# Designing a minibinder for LCL3

How can a small helical protein hold a surface that mixes greasy side chains, charged groups and exposed backbone? Nonpolar groups favor burial, while polar ones need partners to replace the water they lose. A site on LCL3 from Enterospora canceri poses this problem. All structures and binding effects here come from scoring modelled interfaces, not from measurement.

Target sequence: MFMSSIGLVTKVIDGDTIRVKFYKDQTNLKGLTDEIKIRFAGMDTPELNETNGKEPERWAYDAKNFVEKIIGNTNVKVEFLGIDRFNRDIGIIHLINGTDLNQLLIEGGYAKIYKGNNQQYGRKLAEYQEAENRARMKRLRLWQ

Starting binder: MSEEKRRAIEKEFRELYKAYGKSEYGEVMERLRRLREEFKKARGNAEKYREIMRELEKLYREIPAPDKPWVRIAKFIRKFFFLVRKELEKLQ

Predicted starting complex, target first:
Amino acid sequence: MFMSSIGLVTKVIDGDTIRVKFYKDQTNLKGLTDEIKIRFAGMDTPELNETNGKEPERWAYDAKNFVEKIIGNTNVKVEFLGIDRFNRDIGIIHLINGTDLNQLLIEGGYAKIYKGNNQQYGRKLAEYQEAENRARMKRLRLWQ
Amino acid sequence: MSEEKRRAIEKEFRELYKAYGKSEYGEVMERLRRLREEFKKARGNAEKYREIMRELEKLYREIPAPDKPWVRIAKFIRKFFFLVRKELEKLQ
Repeated sequence: MFMSSIGLVTKVIDGDTIRVKFYKDQTNLKGLTDEIKIRFAGMDTPELNETNGKEPERWAYDAKNFVEKIIGNTNVKVEFLGIDRFNRDIGIIHLINGTDLNQLLIEGGYAKIYKGNNQQYGRKLAEYQEAENRARMKRLRLWQ
Repeated sequence: MSEEKRRAIEKEFRELYKAYGKSEYGEVMERLRRLREEFKKARGNAEKYREIMRELEKLYREIPAPDKPWVRIAKFIRKFFFLVRKELEKLQ
């Protein structure tokens, strides 16, 4: 199933965007590609605003740091879901143990569900909605 | 909506073919050209769409060398695959 591939996270750009080099040899984890930028499917984290001169939104660095601690310089499995209108690869980031990082960010109140494009989280919509409801009920981060 | 995505795929293919059609990626580009033609012919034929998707998966594994042309060609193959899958889903 080529729409999922194991790769090495080489940079965490912000709470919902990373750069990944993929392995040509998925069995032996060898032959890294050039970097591919992956936007996390189905969610938005707060903006860092590093390139536009604005103040970072509350929780923006917390989301980035959460992602960095979990996947920085590690292997992940990226499930490609599509390409958005800005020509970005959209994906679900799976930890090697099977954990869905996109869902963890929502569960922790670091991200809100992005409802403008159902293709970005099709089969995961219900799980992401439940995770968001739990974060909201616990008044976590974005839900305070 | 679908026709706009088909035009975008056609435009991008022509650009890639111009850039890489006479390179070490030439055979990949020619196989993509043939799959593109099959997609145009396959309108409403679910089994043909499934066959095109299987061939795109095979082609993806056969792209030479992991370098910048690989990234562009791989991304195009993913885009084409998603377009074909969306057309197949309309028949369900």

Each variant is compared with the parent sequence, the best design so far, and replaces it only by improving on it. Edits always refer to the binder.

## Variant 1

Q: Give a verdict on p.Arg78Ser: tighter, looser, or same predicted binding?

A: Much looser. In the parent sequence, Arg78 on helix 4 lies against target Met3 and Phe80 and forms a salt bridge with target Asp89. The variant has no reliable pose, probably because serine lacks both the reach and the charge.

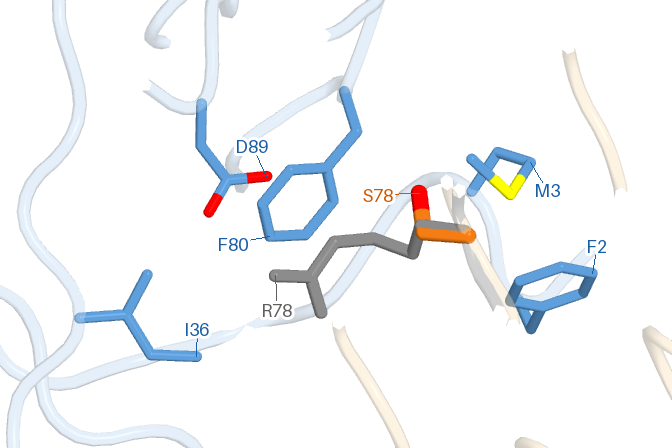
Edit p.Arg78Ser is overlaid on the parent pose near target Met3, Phe80 and Asp89, with the old side chain gray, the new one orange and target residues blue. Throughout, dashed lines are the polar contacts of just the one model drawn; the text counts only contacts that most of the models share.

## Variant 2

Q: Is p.Glu57Phe + p.Ala65Glu + p.Val71Lys + p.Lys75Met likely to make the binder stickier?

A: No, it is predicted to be far less sticky. Originally, Glu57 meets target Phe2, Ala65 grazes target Lys24, Val71 covers target Asp34 and Ile36, and Lys75 hydrogen-bonds to the backbone of target Asn87. Methionine cannot donate that side-chain bond, but no dependable pose emerges and no single edit can be blamed.

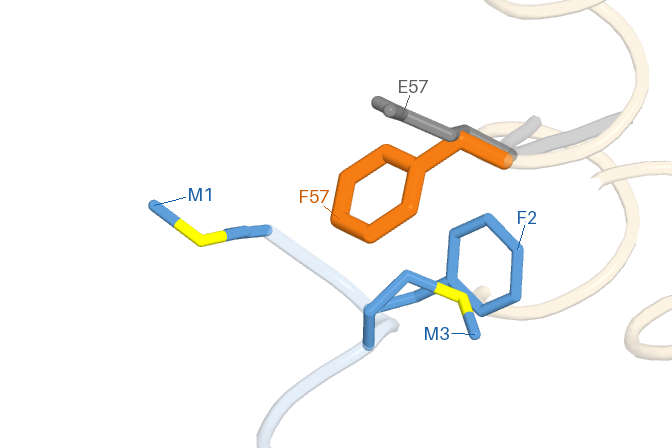
Edit p.Glu57Phe is overlaid on the parent pose beside target Met1, Phe2 and Met3.

## Variant 3

Q: Would p.Ile63Val + p.Ala65Gly + p.Pro66Gly lose grip on the target?

A: No, its modelled grip tightens, and it becomes the parent sequence. In the loop before helix 4, Val63 keeps the backbone hydrogen bond to target Lys24. Gly66 trades proline's packing on target Lys24, Leu32 and Thr33 for a backbone bond to target Asp34. Glycine's flexibility may let the loop settle, though the edits are not tested separately.

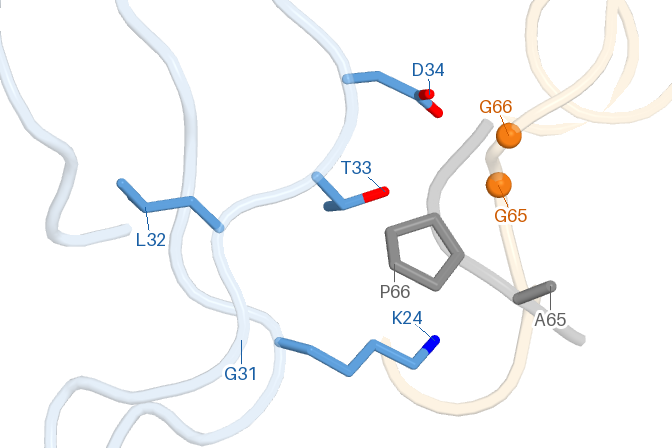
Edits p.Pro66Gly and p.Ala65Gly appear with target Lys24, Leu32, Thr33 and Asp34.

## Variant 4

Q: What happens to binding when the binder carries p.Lys22Gly?

A: Predicted binding deteriorates sharply. This loop position has no lasting target contact either way, yet Gly66 loses its bond to target Asp34 and Phe81 leaves target Phe2. Added flexibility may disturb the fold.

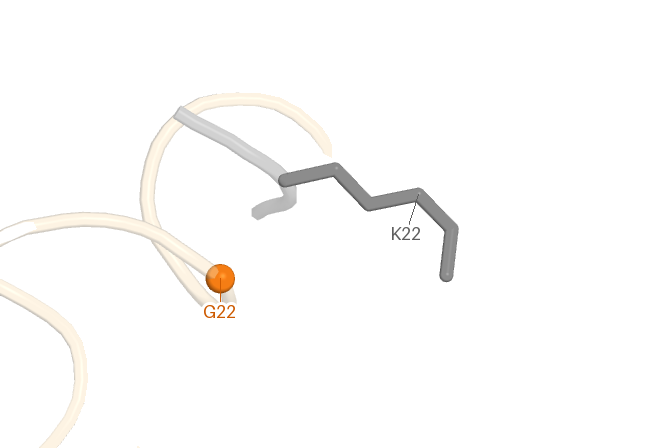
Edit p.Lys22Gly is shown with no target residue close enough to draw.

## Variant 5

Q: Would ordering p.Arg14Glu + p.Ala19Lys + p.Phe82Ile give me a better binder?

A: No, a much worse one is predicted. Positions 14 and 19, on helix 1, stay off the interface. On helix 4, Ile82 keeps target Leu81 and Gly82 but misses Phe80, which the larger ring reaches. Binder Gly66 also loses its bond to target Asp34.

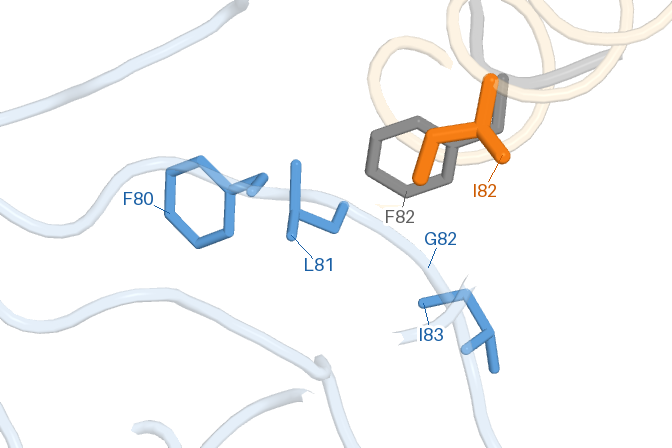
Edit p.Phe82Ile appears with target Phe80, Leu81 and Gly82.

## Variant 6

Q: Give a verdict on p.Arg50Glu + p.Phe82Tyr + p.Arg85Lys: tighter, looser, or same predicted binding?

A: Looser. Tyr82 retains the ring's contacts and adds target Ile83. However, Glu50 only brushes target Met1, where arginine packs, and Lys85 drops faint contacts with target Phe2 and Leu81. The cost may lie there or in tyrosine's polar hydroxyl.

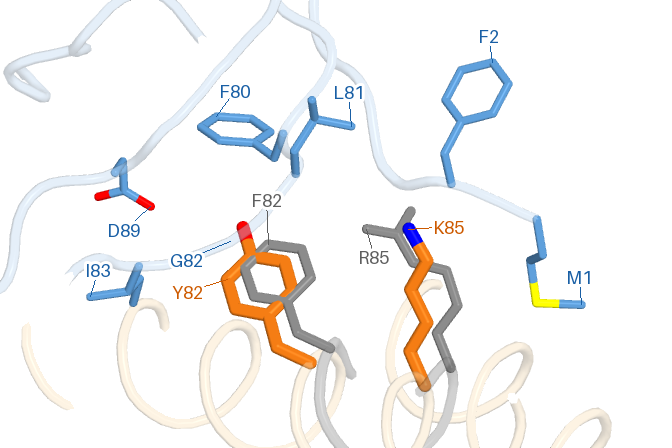
Edits p.Phe82Tyr and p.Arg85Lys appear with target Met1, Phe2, Phe80 and Leu81.

## Variant 7

Q: Is p.Tyr60Leu + p.Arg78Ile + p.Phe82Tyr + p.Lys86Gln likely to make the binder stickier?

A: No, predicted stickiness falls steeply, and the pose is uncertain. The edits remove Tyr60's ring from target Met3, add a hydroxyl at 82 and alter a marginal contact with target Gln119. Ile78 cannot pair with target Asp89, a plausible cause given variant 1.

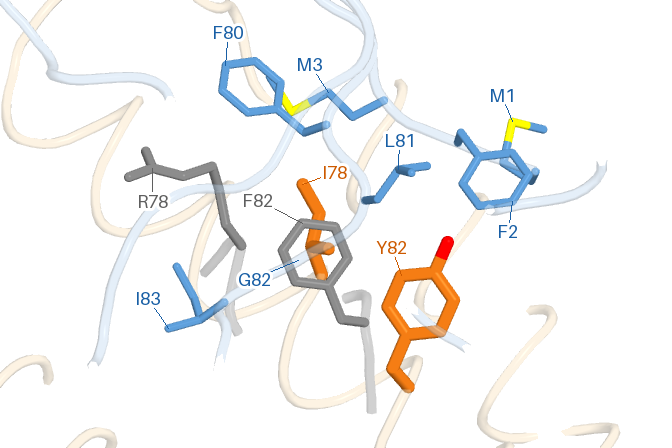
Edits p.Phe82Tyr and p.Arg78Ile appear with target Met3, Phe80 and Leu81.

## Variant 8

Q: Would p.Phe82Ile alone lose grip on the target?

A: Yes, its modelled grip loosens greatly. Ile82 again misses target Phe80, and binder Lys75 slips off target Ile83. In this parent sequence, a shorter, branched side chain seems to fill the ring's space poorly.

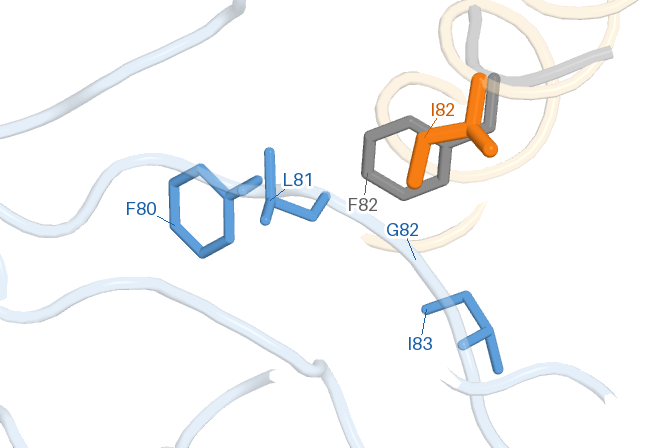
Edit p.Phe82Ile appears with target Phe80, Leu81, Gly82 and Ile83.

## Variant 9

Q: What happens to binding with p.Leu56His + p.Glu57Asp + p.Arg61Asn + p.Lys75Glu?

A: Predicted binding deteriorates badly, with no trustworthy pose. Leu56 and Glu57 only skim the target, but Arg61 on helix 3 hydrogen-bonds to target Ser4, Ser5 and Lys24. Asparagine has less reach, and Glu75 cannot donate lysine's bond to the backbone of target Asn87. Either could matter.

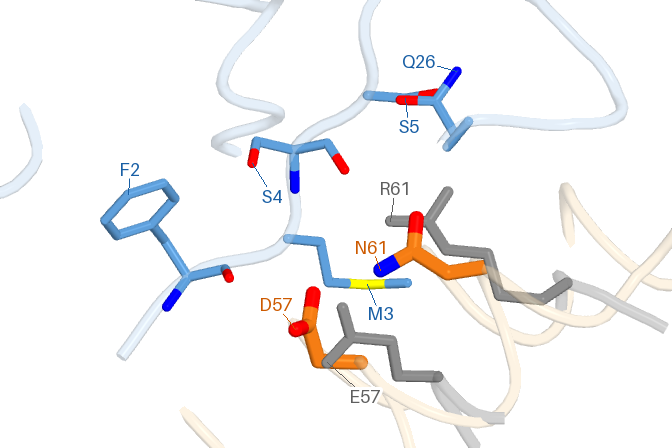
Edits p.Arg61Asn and p.Glu57Asp appear with target Phe2, Met3, Ser4 and Ser5.

## Variant 10

Q: Would ordering p.Arg61Met + p.Arg78Tyr + p.Phe81Trp + p.Phe82Gln give me a better binder?

A: No, the prediction is far worse, and no convincing pose forms. Both arginines' polar tips disappear, including the partner of target Asp89. Trp81 adds bulk where phenylalanine rests on target Met1, Phe2 and Met3, while Gln82 offers an amide to a largely nonpolar patch.

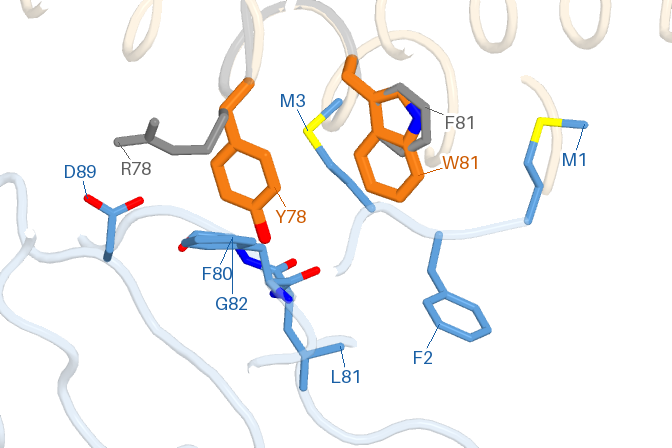
Edits p.Arg78Tyr and p.Phe81Trp are overlaid on the parent pose near target Phe2, Met3, Phe80 and Asp89.

## Variant 11

Q: Give a verdict on p.Arg36Leu: tighter, looser, or same predicted binding?

A: Much tighter, so this becomes the parent sequence. Position 36 on helix 2 has no steady target contact before or after. Elsewhere, the backbones of Gly65 and Lys68 gain bonds to target Lys24 and Asp34, respectively, and Gly66 now pairs with Asp34's backbone. Binder Met53 and Arg61 lose contacts. Leucine may stabilize the helical bundle and so position the loop, but that is inference.

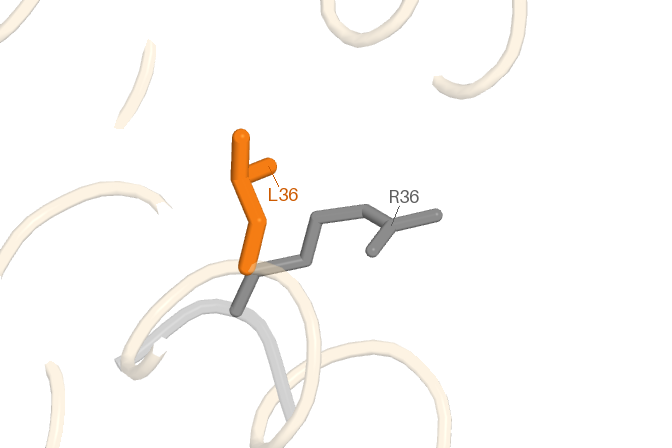
Edit p.Arg36Leu is shown with no target residue close enough to draw.

## Variant 12

Q: Is p.Arg54Trp + p.Gly66Arg + p.Val71His likely to make the binder stickier?

A: No, it is expected to be much less sticky. Trp54 only grazes target Met1, and His71 keeps valine's contacts. Arg66 loses the backbone pairing with target Asp34, while binder Val63 and Lys68 also lose backbone bonds. Arginine may prevent a loop shape that glycine allows.

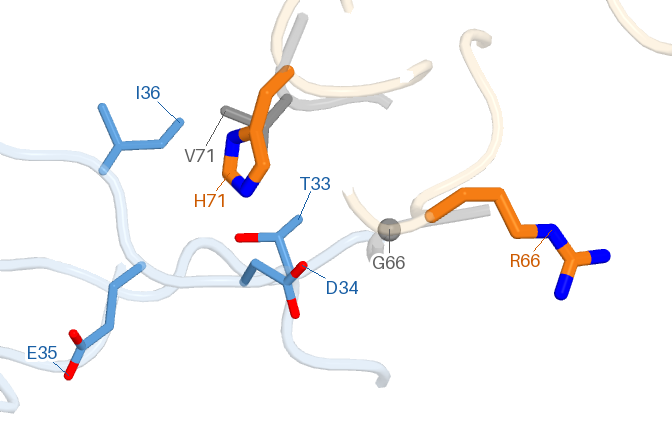
Edits p.Val71His and p.Gly66Arg appear with target Thr33, Asp34 and Ile36.

## Variant 13

Q: Would p.Arg54Glu lose grip on the target?

A: No, its modelled grip stays about the same, and the parent sequence is kept. Neither side chain at this helix 3 position steadily engages the target, which probably explains why charge reversal is tolerated.

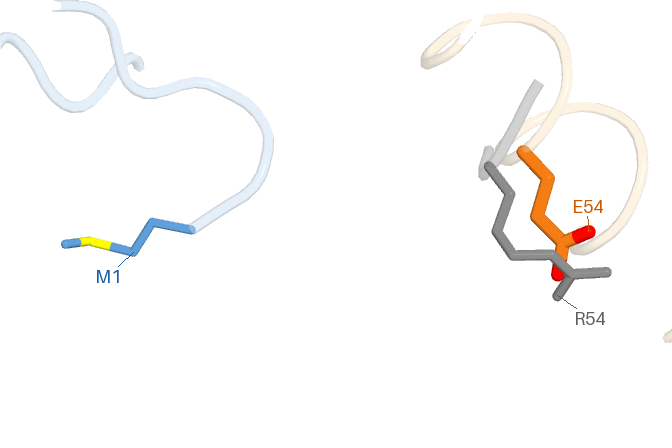
Edit p.Arg54Glu appears with target Met1.

## Variant 14

Q: What happens to binding with p.Tyr60Val + p.Asp67His + p.Lys75Asn?

A: Predicted binding drops steeply, leaving no credible pose. Asp67 makes only slight contact with target Asp34, but Tyr60 packs against target Met3, and Lys75 stretches along target Ile83 to Asn87. Their shorter replacements may fall short.

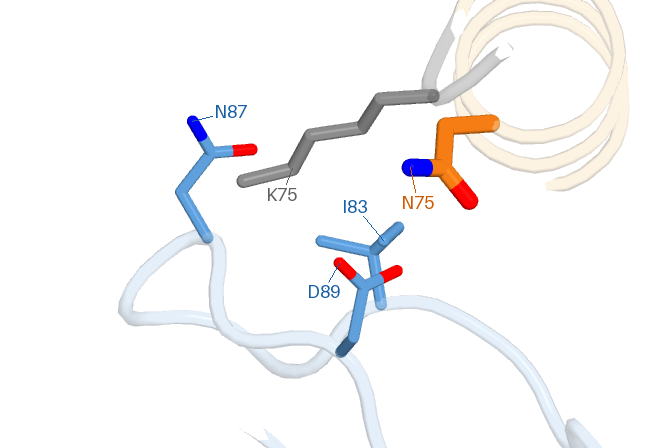
Edit p.Lys75Asn appears with target Ile83, Asn87 and Asp89.

## Variant 15

Q: Would ordering p.Gly66Leu + p.Lys79Val + p.Phe81Met + p.Phe82Thr give me a better binder?

A: No, a far worse one is predicted, without a reliable pose. Leu66 restricts the loop at target Asp34, Val79 cannot make lysine's hydrogen bond to target Asn87, and helix 4 gives up two packing rings. These effects cannot be separated.

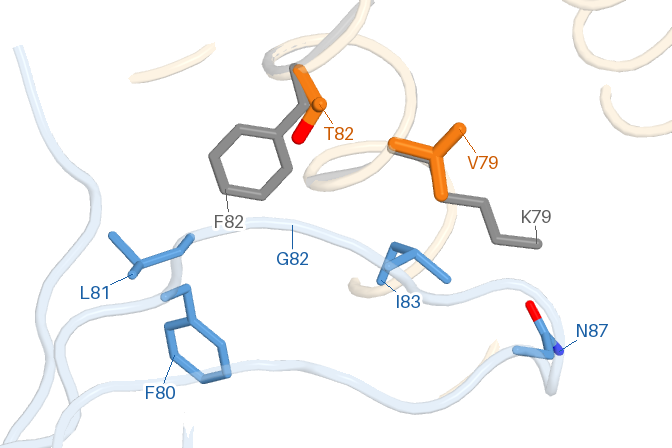
Edits p.Phe82Thr and p.Lys79Val are overlaid on the parent pose near target Phe80, Ile83 and Asn87.

## Variant 16

Q: Give a verdict on p.Met1Ser + p.Arg14Glu + p.Arg61Phe + p.Phe82Ile: tighter, looser, or same predicted binding?

A: Tighter, and the edits are kept. Binder positions 1 and 14 remain off the interface. Arg61 has no steady contact in this parent sequence, whereas Phe61 rests on target Ser5 and Gln26. Ile82 again misses target Phe80 but now reaches Phe2, as does binder Arg85; binder Val71 loses its packing. Since p.Phe82Ile hurts alone in an earlier parent, Phe61 or the changed background may compensate, though neither is isolated.

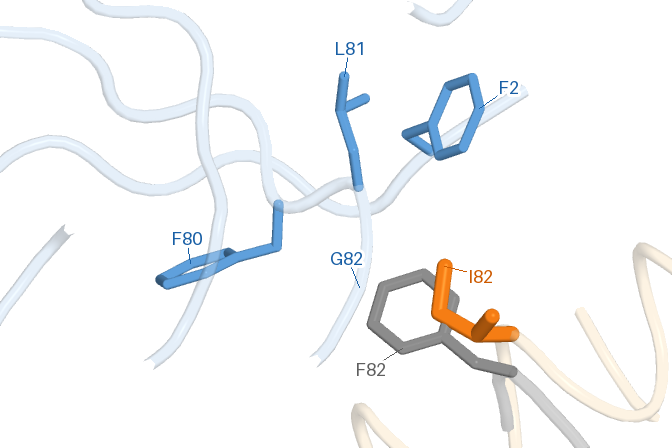
Edit p.Phe82Ile appears with target Phe2, Phe80, Leu81 and Gly82.

## What this target wants

The best design combines variants 3, 11 and 16, with a confidently modelled interface and far better predicted binding than the start.

Final binder: SSEEKRRAIEKEFEELYKAYGKSEYGEVMERLRRLLEEFKKARGNAEKYREIMRELEKLYFEVPGGDKPWVRIAKFIRKFFILVRKELEKLQ

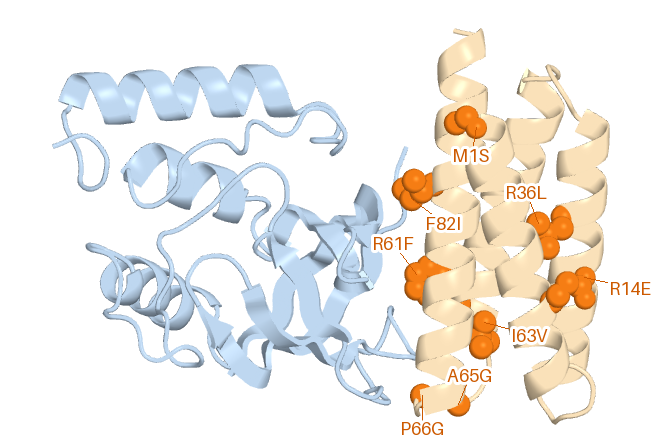
The final complex shows the target in pale blue and the binder in pale orange, with side chains that differ from the start as orange spheres.

The predictions favor long, positively charged side chains on binder helix 4: Arg78 for target Asp89 and Phe80, and Lys75 and Lys79 for target Ile83 and Asn87. Every variant replacing one fares far worse, though only Arg78 is tested alone.

The favored design covers the target's nonpolar N-terminus with Tyr60, Ile77, Phe81 and Ile82, and sets Phe61 against target Ser5 and Gln26. Position 82 appears to suit a large hydrophobic residue, with isoleucine's success depending on context. Glycines at 65 and 66 seem to suit backbone bonding to target Lys24 and Asp34, and Leu36 helps from outside the interface.

The predictions argue against shortening the basic side chains at 75, 78 and 79, adding bulk at 66, or placing polar residues at 82 or glycine at 22.